# Side-chain swaps in a minibinder for a YlxR domain-containing protein

The target is a YlxR domain-containing protein, or one domain of it, from unclassified Candidatus Peregrinibacteria.

Target sequence: MVSLRTCIGCRQKFPQLELLKITRLKNQTIKIIFPLVKEMGESGRSVYLCPKTGCFDKCFKRKGKDGVEYGLKVKVDDKTRNSILEKIDKTEN

Starting binder sequence: QPQLSGNIEAAFRFFLNEAEDAAELGIDFEGFYRAVVDYYREYLAELREQRARSPDPAAVDARIARLERKRREMYRFMRRLAREHGIEFEMEDQ

In silico complex, binder last:
């Protein structure tokens, strides 16, 4: 069965192949990975995101329970966030 | 020629631009291709089961044919993109 996941940014459902996966690592940082490739024993919380800058911004700007930092129990400094945003922007167009 | 979903292309290009990180996590281009092949294989299997039960098997056959074309387009796209990034890609079209 094709598995759908909800984008934490736009809150719409997509097949996993169409999304990025944001996962928390043991060192309390995040990594963005492709959800279908080698779903190794990475333990920890994950959320899914459209590969679009708008969705990335939304998930970090949301306050409280609906935001990615609350959901993953992690803080991401502005430099790291902006670096990832620029990389997504380069692929969006 | 038919295009992949915009999200699929963007996700794929993102991972190729981040190849160092993908390799660090055990993700490689061949592993990515295998995941895509498995995704399409599962979807095709679901459609074939639906065909067996469908009151309109020709409509399901059309969906199967479309999905198989998308799989072949994905293979050609991945092969082209690997070449653009200097990545060795020795997998055959599945």
């Amino acid at each position: 069965m094709v598995s759908l996941r909800t984008c934490i940014g736009c809150r719409q459902k997509f097949p996993q192949l169409e999304l990025l996966k944001i996962t928390r690592l043991k060192n309390q940082t995040i990594k963005i990975i492709f959800p279908l490739v080698k779903e190794m024993g990475e333990s920890g919380r994950s959320v899914y995101l459209c590969p679009k800058t708008g969705c990335f911004d939304k998930c970090f700007k949301r306050k409280g329970k609906d935001g990615v930092e609350y959901g993953l129990k992690v803080k991401v400094d502005d430099k790291t966030r902006n670096s990832i945003l620029e990389k997504i922007d380069k692929t969006e167009n | 020629q038919p295009q992949l979903s915009g999200n699929i292309e963007a996700a794929f290009r993102f991972f190729l631009n981040e190849a160092e990180d993908a390799a660090e996590l055990g993700i490689d281009f061949e592993g990515f291709y295998r995941a895509v092949v498995d995704y399409y294989r599962e979807y095709l299997a679901e459609l074939r089961e639906q065909r067996a039960r469908s009151p309109d098997p020709a409509a399901v056959d059309a969906r199967i044919a479309r999905l198989e074309r998308k799989r072949r387009e994905m293979y050609r796209f991945m092969r082209r993109l690997a070449r653009e990034h200097g990545i060795e890609f020795e997998m055959e079209d599945q």

All structures and binding effects here are computed rather than measured, and may be mistaken.

## Step 1: F14D

Phe14, in the binder's first helix, rests against the target's Leu20, Ile32, Lys87, Ile88 and Thr91. Predicted affinity is compromised by F14D. The variant has no reliable pose, probably because a short, charged aspartate is costly to bury in this largely nonpolar patch.

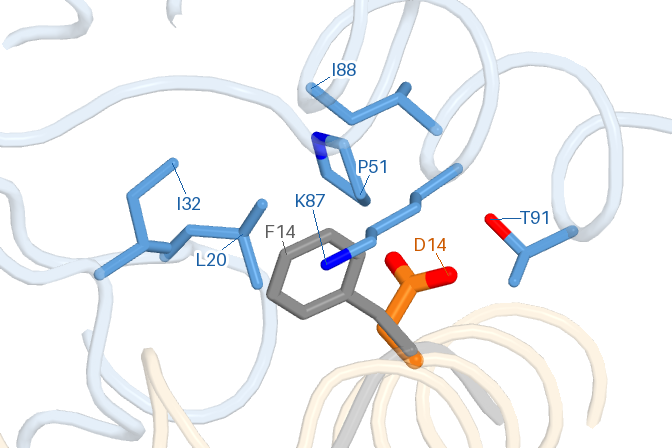
F14D, with the variant overlaid on the earlier pose, shows the old side chain in gray, the new in orange, and target residues including Leu20, Ile32 and Lys87 in blue. Throughout, dashed lines are the polar contacts of just the one model drawn; some don't hold up in repeat predictions, and the text doesn't count them.

## Step 2: G26D

Binder Gly26, in the second helix, makes no lasting target contact. In the prediction, G26D neither helps nor hurts binding. The aspartate finds no partner either, and although binder Glu46 loses a hydrogen bond to the backbone of target Met1, the cost appears negligible. The working design keeps glycine.

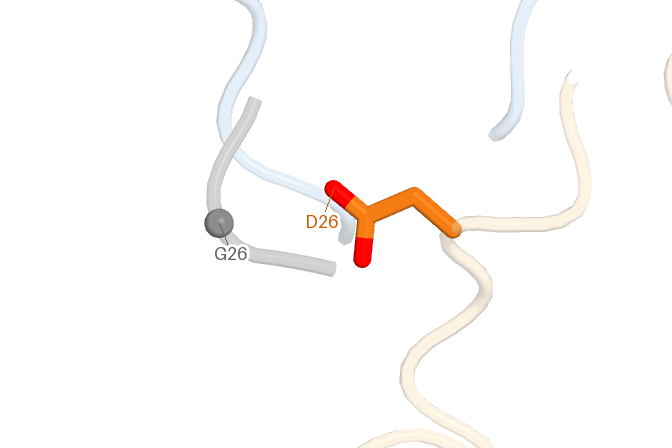
G26D is shown with the old binder overlaid on the new pose and no target residue close enough to draw.

## Step 3: N17Q

Asn17, in the binder's first helix, grazes target Thr91. With N17Q, the binder is expected to rank alongside the working design. The longer amide lies against target Lys87 and hydrogen-bonds to its backbone, perhaps merely replacing bonds to water. The swap is not kept.

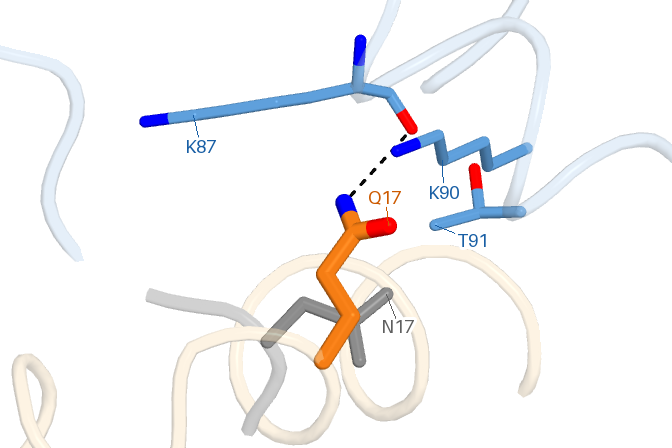
N17Q is shown with target Lys87, Lys90 and Thr91.

## Step 4: Y39W

Tyr39, in the binder's second helix, contacts target Val2, Pro15 and Leu17. Modelled affinity falls with Y39W. No dependable pose emerges, suggesting that tryptophan's double ring is too bulky for the space tyrosine occupies.

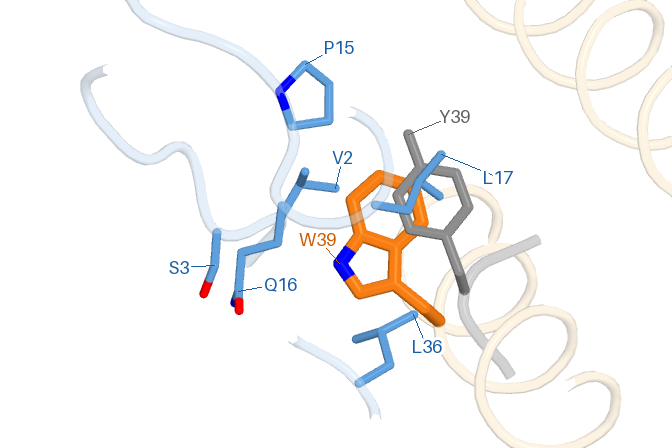
Y39W is shown with target residues including Val2, Pro15 and Leu17.

## Step 5: A11I

Ala11, in the binder's first helix, only brushes target Leu17, Leu19, Leu20, Phe34 and Pro51. A11I is predicted to help binding and enters the working design. Isoleucine settles against target Glu18, Leu19, Leu20, Phe34, Pro35 and Pro51, apparently filling a hydrophobic hollow that alanine left mostly empty. Binder Phe12 also reaches target Phe34, while binder Tyr39 leaves target Pro15.

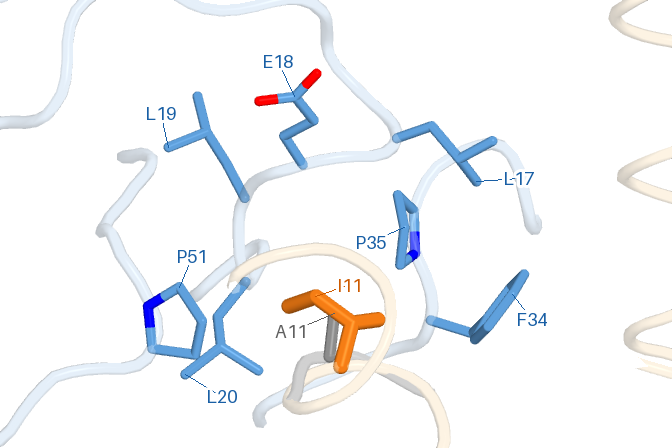
A11I is shown with target residues including Leu19, Leu20, Phe34 and Pro51.

## Step 6: Y43F

Tyr43, in the binder's second helix, leans on target Val2. With Y43F, the binder likely falls below the working design. The ring still meets Val2, while binder Phe12 loses target Phe34 and binder Tyr39 regains target Pro15. The missing hydroxyl had no evident target partner, so the contacts offer little explanation.

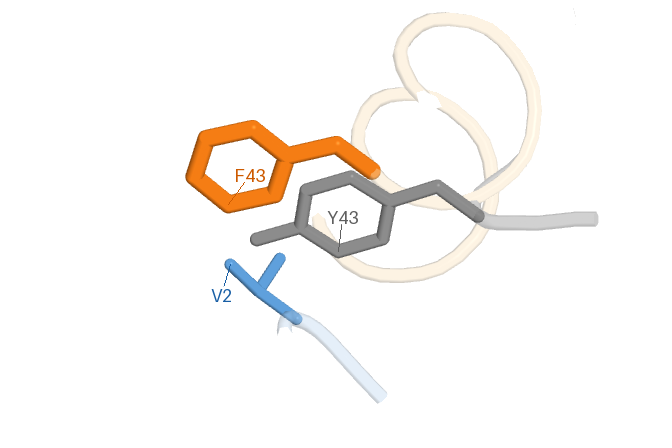
Y43F is shown beside target Val2.

## Step 7: E18R

The binder's Glu18, in its first helix, lies against target Lys87 and forms a salt bridge with it. Computed affinity is compromised by E18R, and the pose becomes uncertain. Reversing the charge presumably turns attraction to the lysine into repulsion.

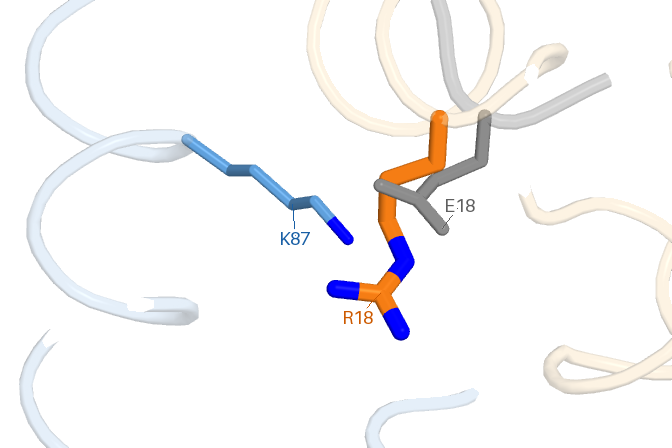
E18R is shown beside target Lys87.

## Step 8: N7G

Asn7, in the binder's first helix, touches target Glu18 and Pro51 and hydrogen-bonds to the backbone of that glutamate. N7G is predicted to hurt binding. No convincing pose is found. Glycine has no side chain to make these contacts, and its flexibility may also loosen the helix.

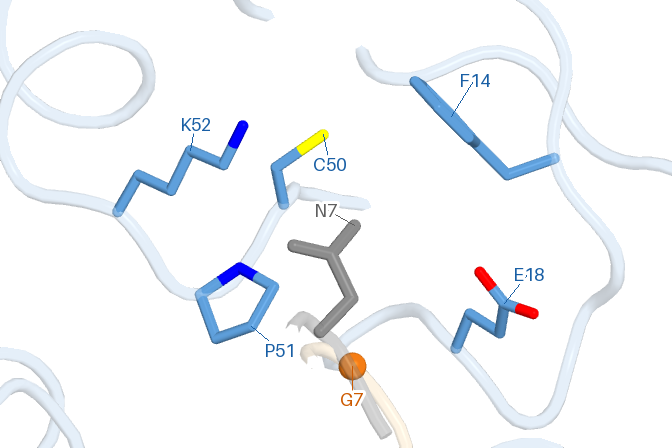
N7G is shown with target residues including Glu18, Cys50 and Pro51.

## Step 9: S5E

Ser5, in the loop before the binder's first helix, hydrogen-bonds to target Glu18. With S5E, the binder is expected to rank below the working design. The new glutamate holds no stable contact, plausibly because an acid now faces an acid where there was a hydrogen-bond donor. As in step 6, binder Phe12 loses target Phe34 and binder Tyr39 regains target Pro15.

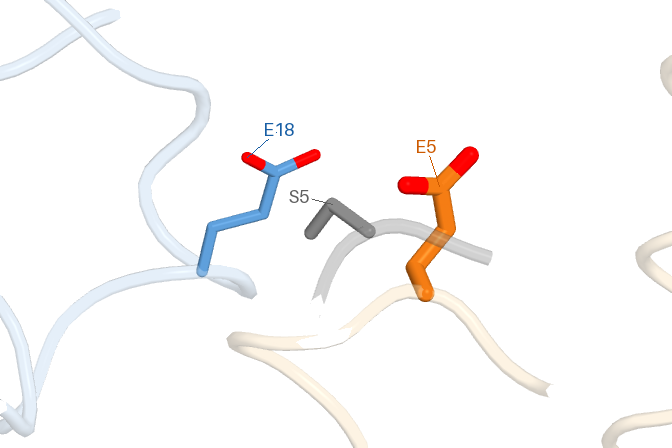
S5E is shown beside target Glu18.

## Step 10: I8N

Ile8, in the binder's first helix, sits against target Glu18. Predicted affinity declines with I8N. Asparagine keeps that contact and binder Tyr39 regains target Pro15, so no lost partner accounts for the result. Asparagine's smaller nonpolar surface or weaker preference for helices may be responsible.

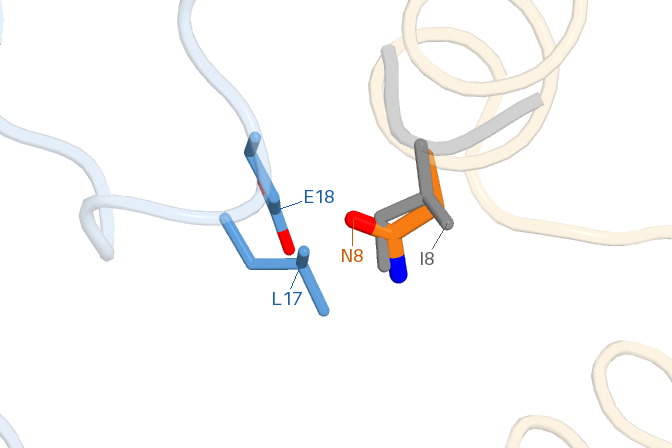
I8N is shown with target Leu17 and Glu18.

## Step 11: F15M

Phe15, in the binder's first helix, contacts target Leu20, Ile32, Ile33 and Phe34. In the model, F15M helps binding, and it joins the working design.

Methionine touches only Phe34, and the pose shifts. Binder Phe14 and Glu18 now reach target Phe34, and binder Asn7 meets target Cys50. Binder Ile11 and Phe12 give up target Phe34, and binder Phe14 leaves target Ile88. Replacing a rigid ring with a flexible chain may let the whole helix seat itself better.

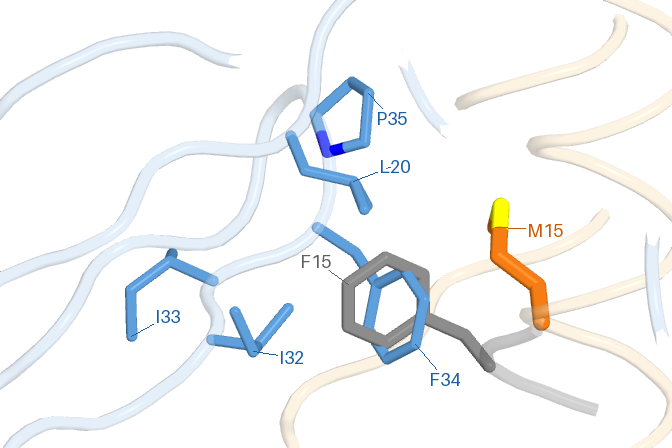
F15M is shown with target Leu20, Ile32, Ile33, Phe34 and Pro35.

## Step 12: Y43F

In the shifted pose, binder Tyr43 has no persistent target contact. With Y43F, the binder again likely ranks below the working design. Phenylalanine makes no contact either, and binder Asn7, Ile11 and Glu18 lose target Cys50, Pro35 and Phe34, respectively. A predicted penalty in both settings suggests that the hydroxyl acts indirectly, perhaps within the binder's own fold.

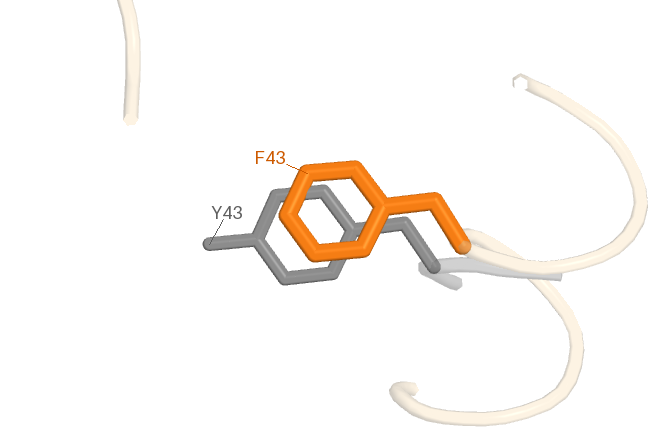
Y43F is shown with no target residue close enough to draw.

## Step 13: D38A

Asp38, in the binder's second helix, does not steadily engage the target. Predicted affinity is essentially unaltered by D38A. Alanine also stays clear of the target, so this charge seems dispensable. The working design retains aspartate.

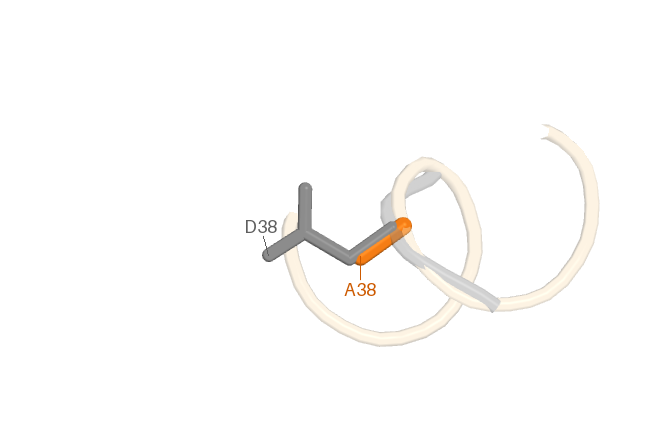
D38A is shown with no target residue within drawing range.

## Step 14: K70L

Lys70, in the binder's third helix, has no lasting contact with the target. K70L is predicted to hurt binding severely. Leucine has none either, yet the interface changes. Binder Asn7, Ile11 and Phe14 lose target Cys50, Pro35 and Lys87, respectively, while binder Val36 gains target Leu17 and binder Tyr39 hydrogen-bonds to target Glu18. Removing the charge may disturb how the binder's helices fit together, but the size of the effect is unexplained.

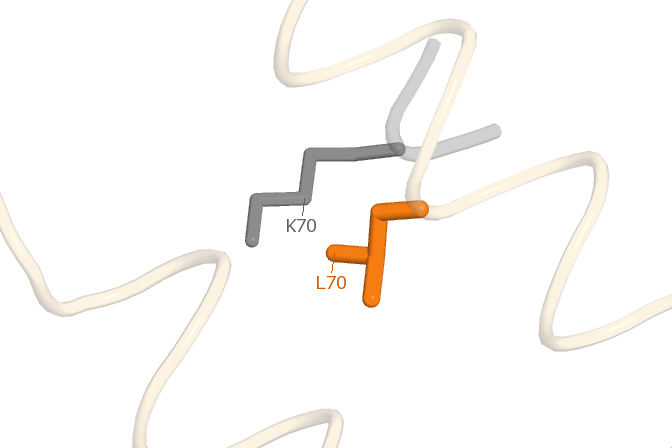
K70L is shown with the old binder overlaid on the new pose and no target residue near enough to draw.

## Step 15: F32Q

Phe32, in the binder's second helix, rests on target Pro35. With F32Q, the binder is expected to fall below the working design. Glutamine meets target Leu36 instead, as does binder Ala35, and binder Phe14 regains target Ile88, but the three contacts lost in step 12 disappear here too. A polar amide is probably a poor substitute for an aromatic face against this nonpolar stretch.

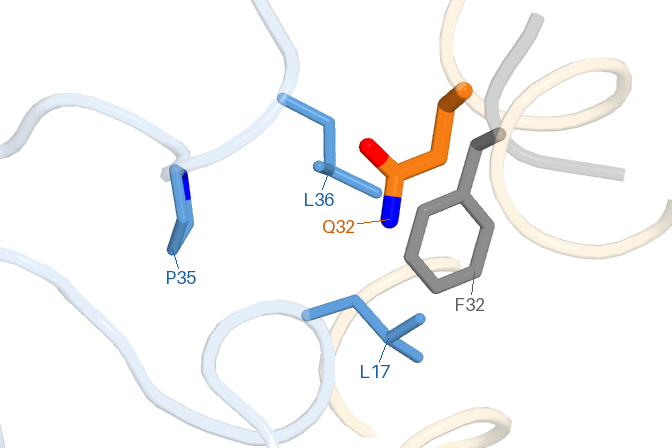
F32Q is shown with target Leu17, Pro35 and Leu36.

## Step 16: R13T

Arg13, in the binder's first helix, lies against target Thr91. Modelled affinity is heavily compromised by R13T. Threonine still touches Thr91 and binder Phe14 regains target Ile88, while binder Asn7 and Glu18 lose target Cys50 and Phe34, respectively. These changes hardly explain so large a drop, though the lost charge or threonine's poor fit in helices could contribute.

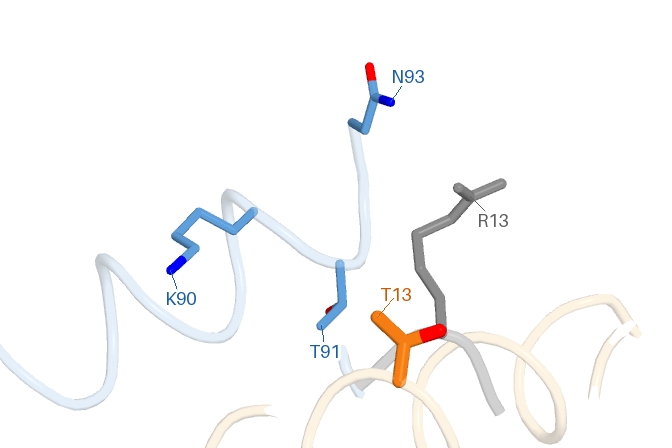
R13T is shown with target Lys90, Thr91 and Asn93.

## Step 17: F14L

Binder Phe14 now contacts target Leu20, Phe34, Lys87 and Thr91. F14L is predicted neither to help nor to hurt binding, and phenylalanine stays. Leucine keeps the same partners. Taken with F14D, this suggests that the site needs hydrophobic bulk but not necessarily a ring.

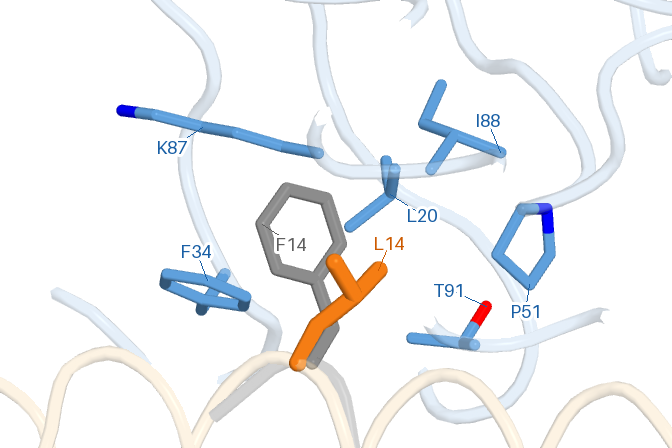
F14L is shown with target residues including Leu20, Phe34, Lys87 and Thr91.

## Step 18: N17Y

Binder Asn17 lightly touches target Lys90 and Thr91. With N17Y, the binder likely ranks far below the working design. Tyrosine presses against both residues, while binder Ser5 loses its hydrogen bond to target Glu18. Since glutamine was tolerated here, the bulky ring may be pushing the helix out of position.

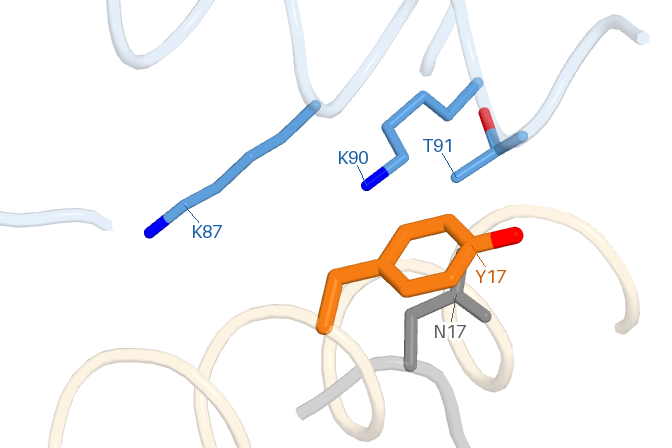
N17Y is shown with target Lys87, Lys90 and Thr91.

## Step 19: G26A

Binder Gly26 now just skims target Val37. Predicted affinity improves with G26A, which is carried forward. Alanine makes no steady contact itself, but binder Leu4, Ile11 and Phe14 gain target Leu17, Phe34 and Ile33, respectively. Binder Asn7 loses target Cys50, and binder Ile8 loses target Leu17 and Glu18. Alanine may steady the second helix, which would also fit the earlier neutral result for aspartate, a poor helix former.

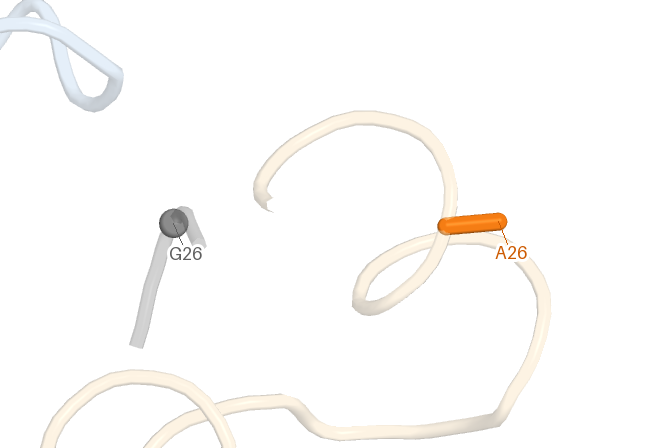
G26A is shown with the old binder overlaid on the new pose and no target residue within drawing range.

## The resulting design

The best design carries A11I+F15M+G26A. It is predicted to bind far better than the starting design, with a confidently modelled interface.

Final binder sequence: QPQLSGNIEAIFRFMLNEAEDAAELAIDFEGFYRAVVDYYREYLAELREQRARSPDPAAVDARIARLERKRREMYRFMRRLAREHGIEFEMEDQ

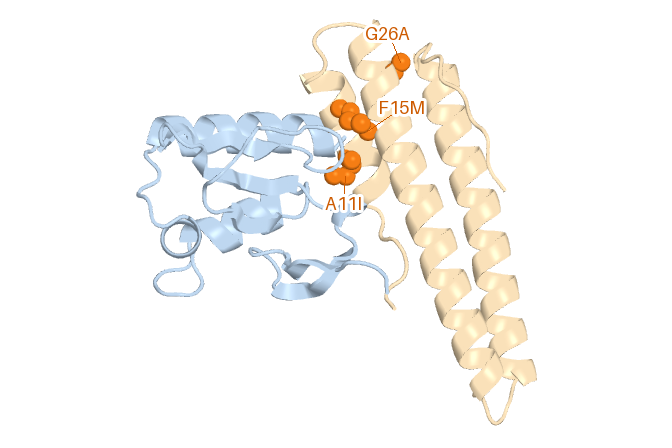
The whole final complex has the target in pale blue, the binder in pale orange, and the side chains that differ from the start as orange spheres.

## What this target wants from a binder

The predictions favor a hydrophobic face on the binder's first helix, set against the target patch around Leu20 and Phe34. Binder position 11 prefers isoleucine to alanine, position 14 accepts phenylalanine or leucine, and position 15 does better with flexible methionine than with phenylalanine.

Polar partners flank this core. The models favor serine at binder position 5 and asparagine at 7, both hydrogen-bonding to target Glu18, and an acid at binder position 18 facing target Lys87.

On the binder's second helix, they favor Phe32 against the target's Phe34 region and Tyr39 against target Val2, Pro15 and Leu17. The final model also pairs binder Glu24 and Asp28 with target Lys38, and binder Glu42 and Glu46 with the backbone of target Met1, although none of these acids was varied.

Less direct support appears to matter too: the predictions favor alanine at binder position 26 and retaining binder Ile8, Arg13, Tyr43 and Lys70. They argue against burying an acid at 14, placing like charges opposite the target at 5 or 18, and putting oversized rings at 17 or 39. Extra contact alone does not promise a better predicted binder, since each side chain must also suit the seating of the whole helix.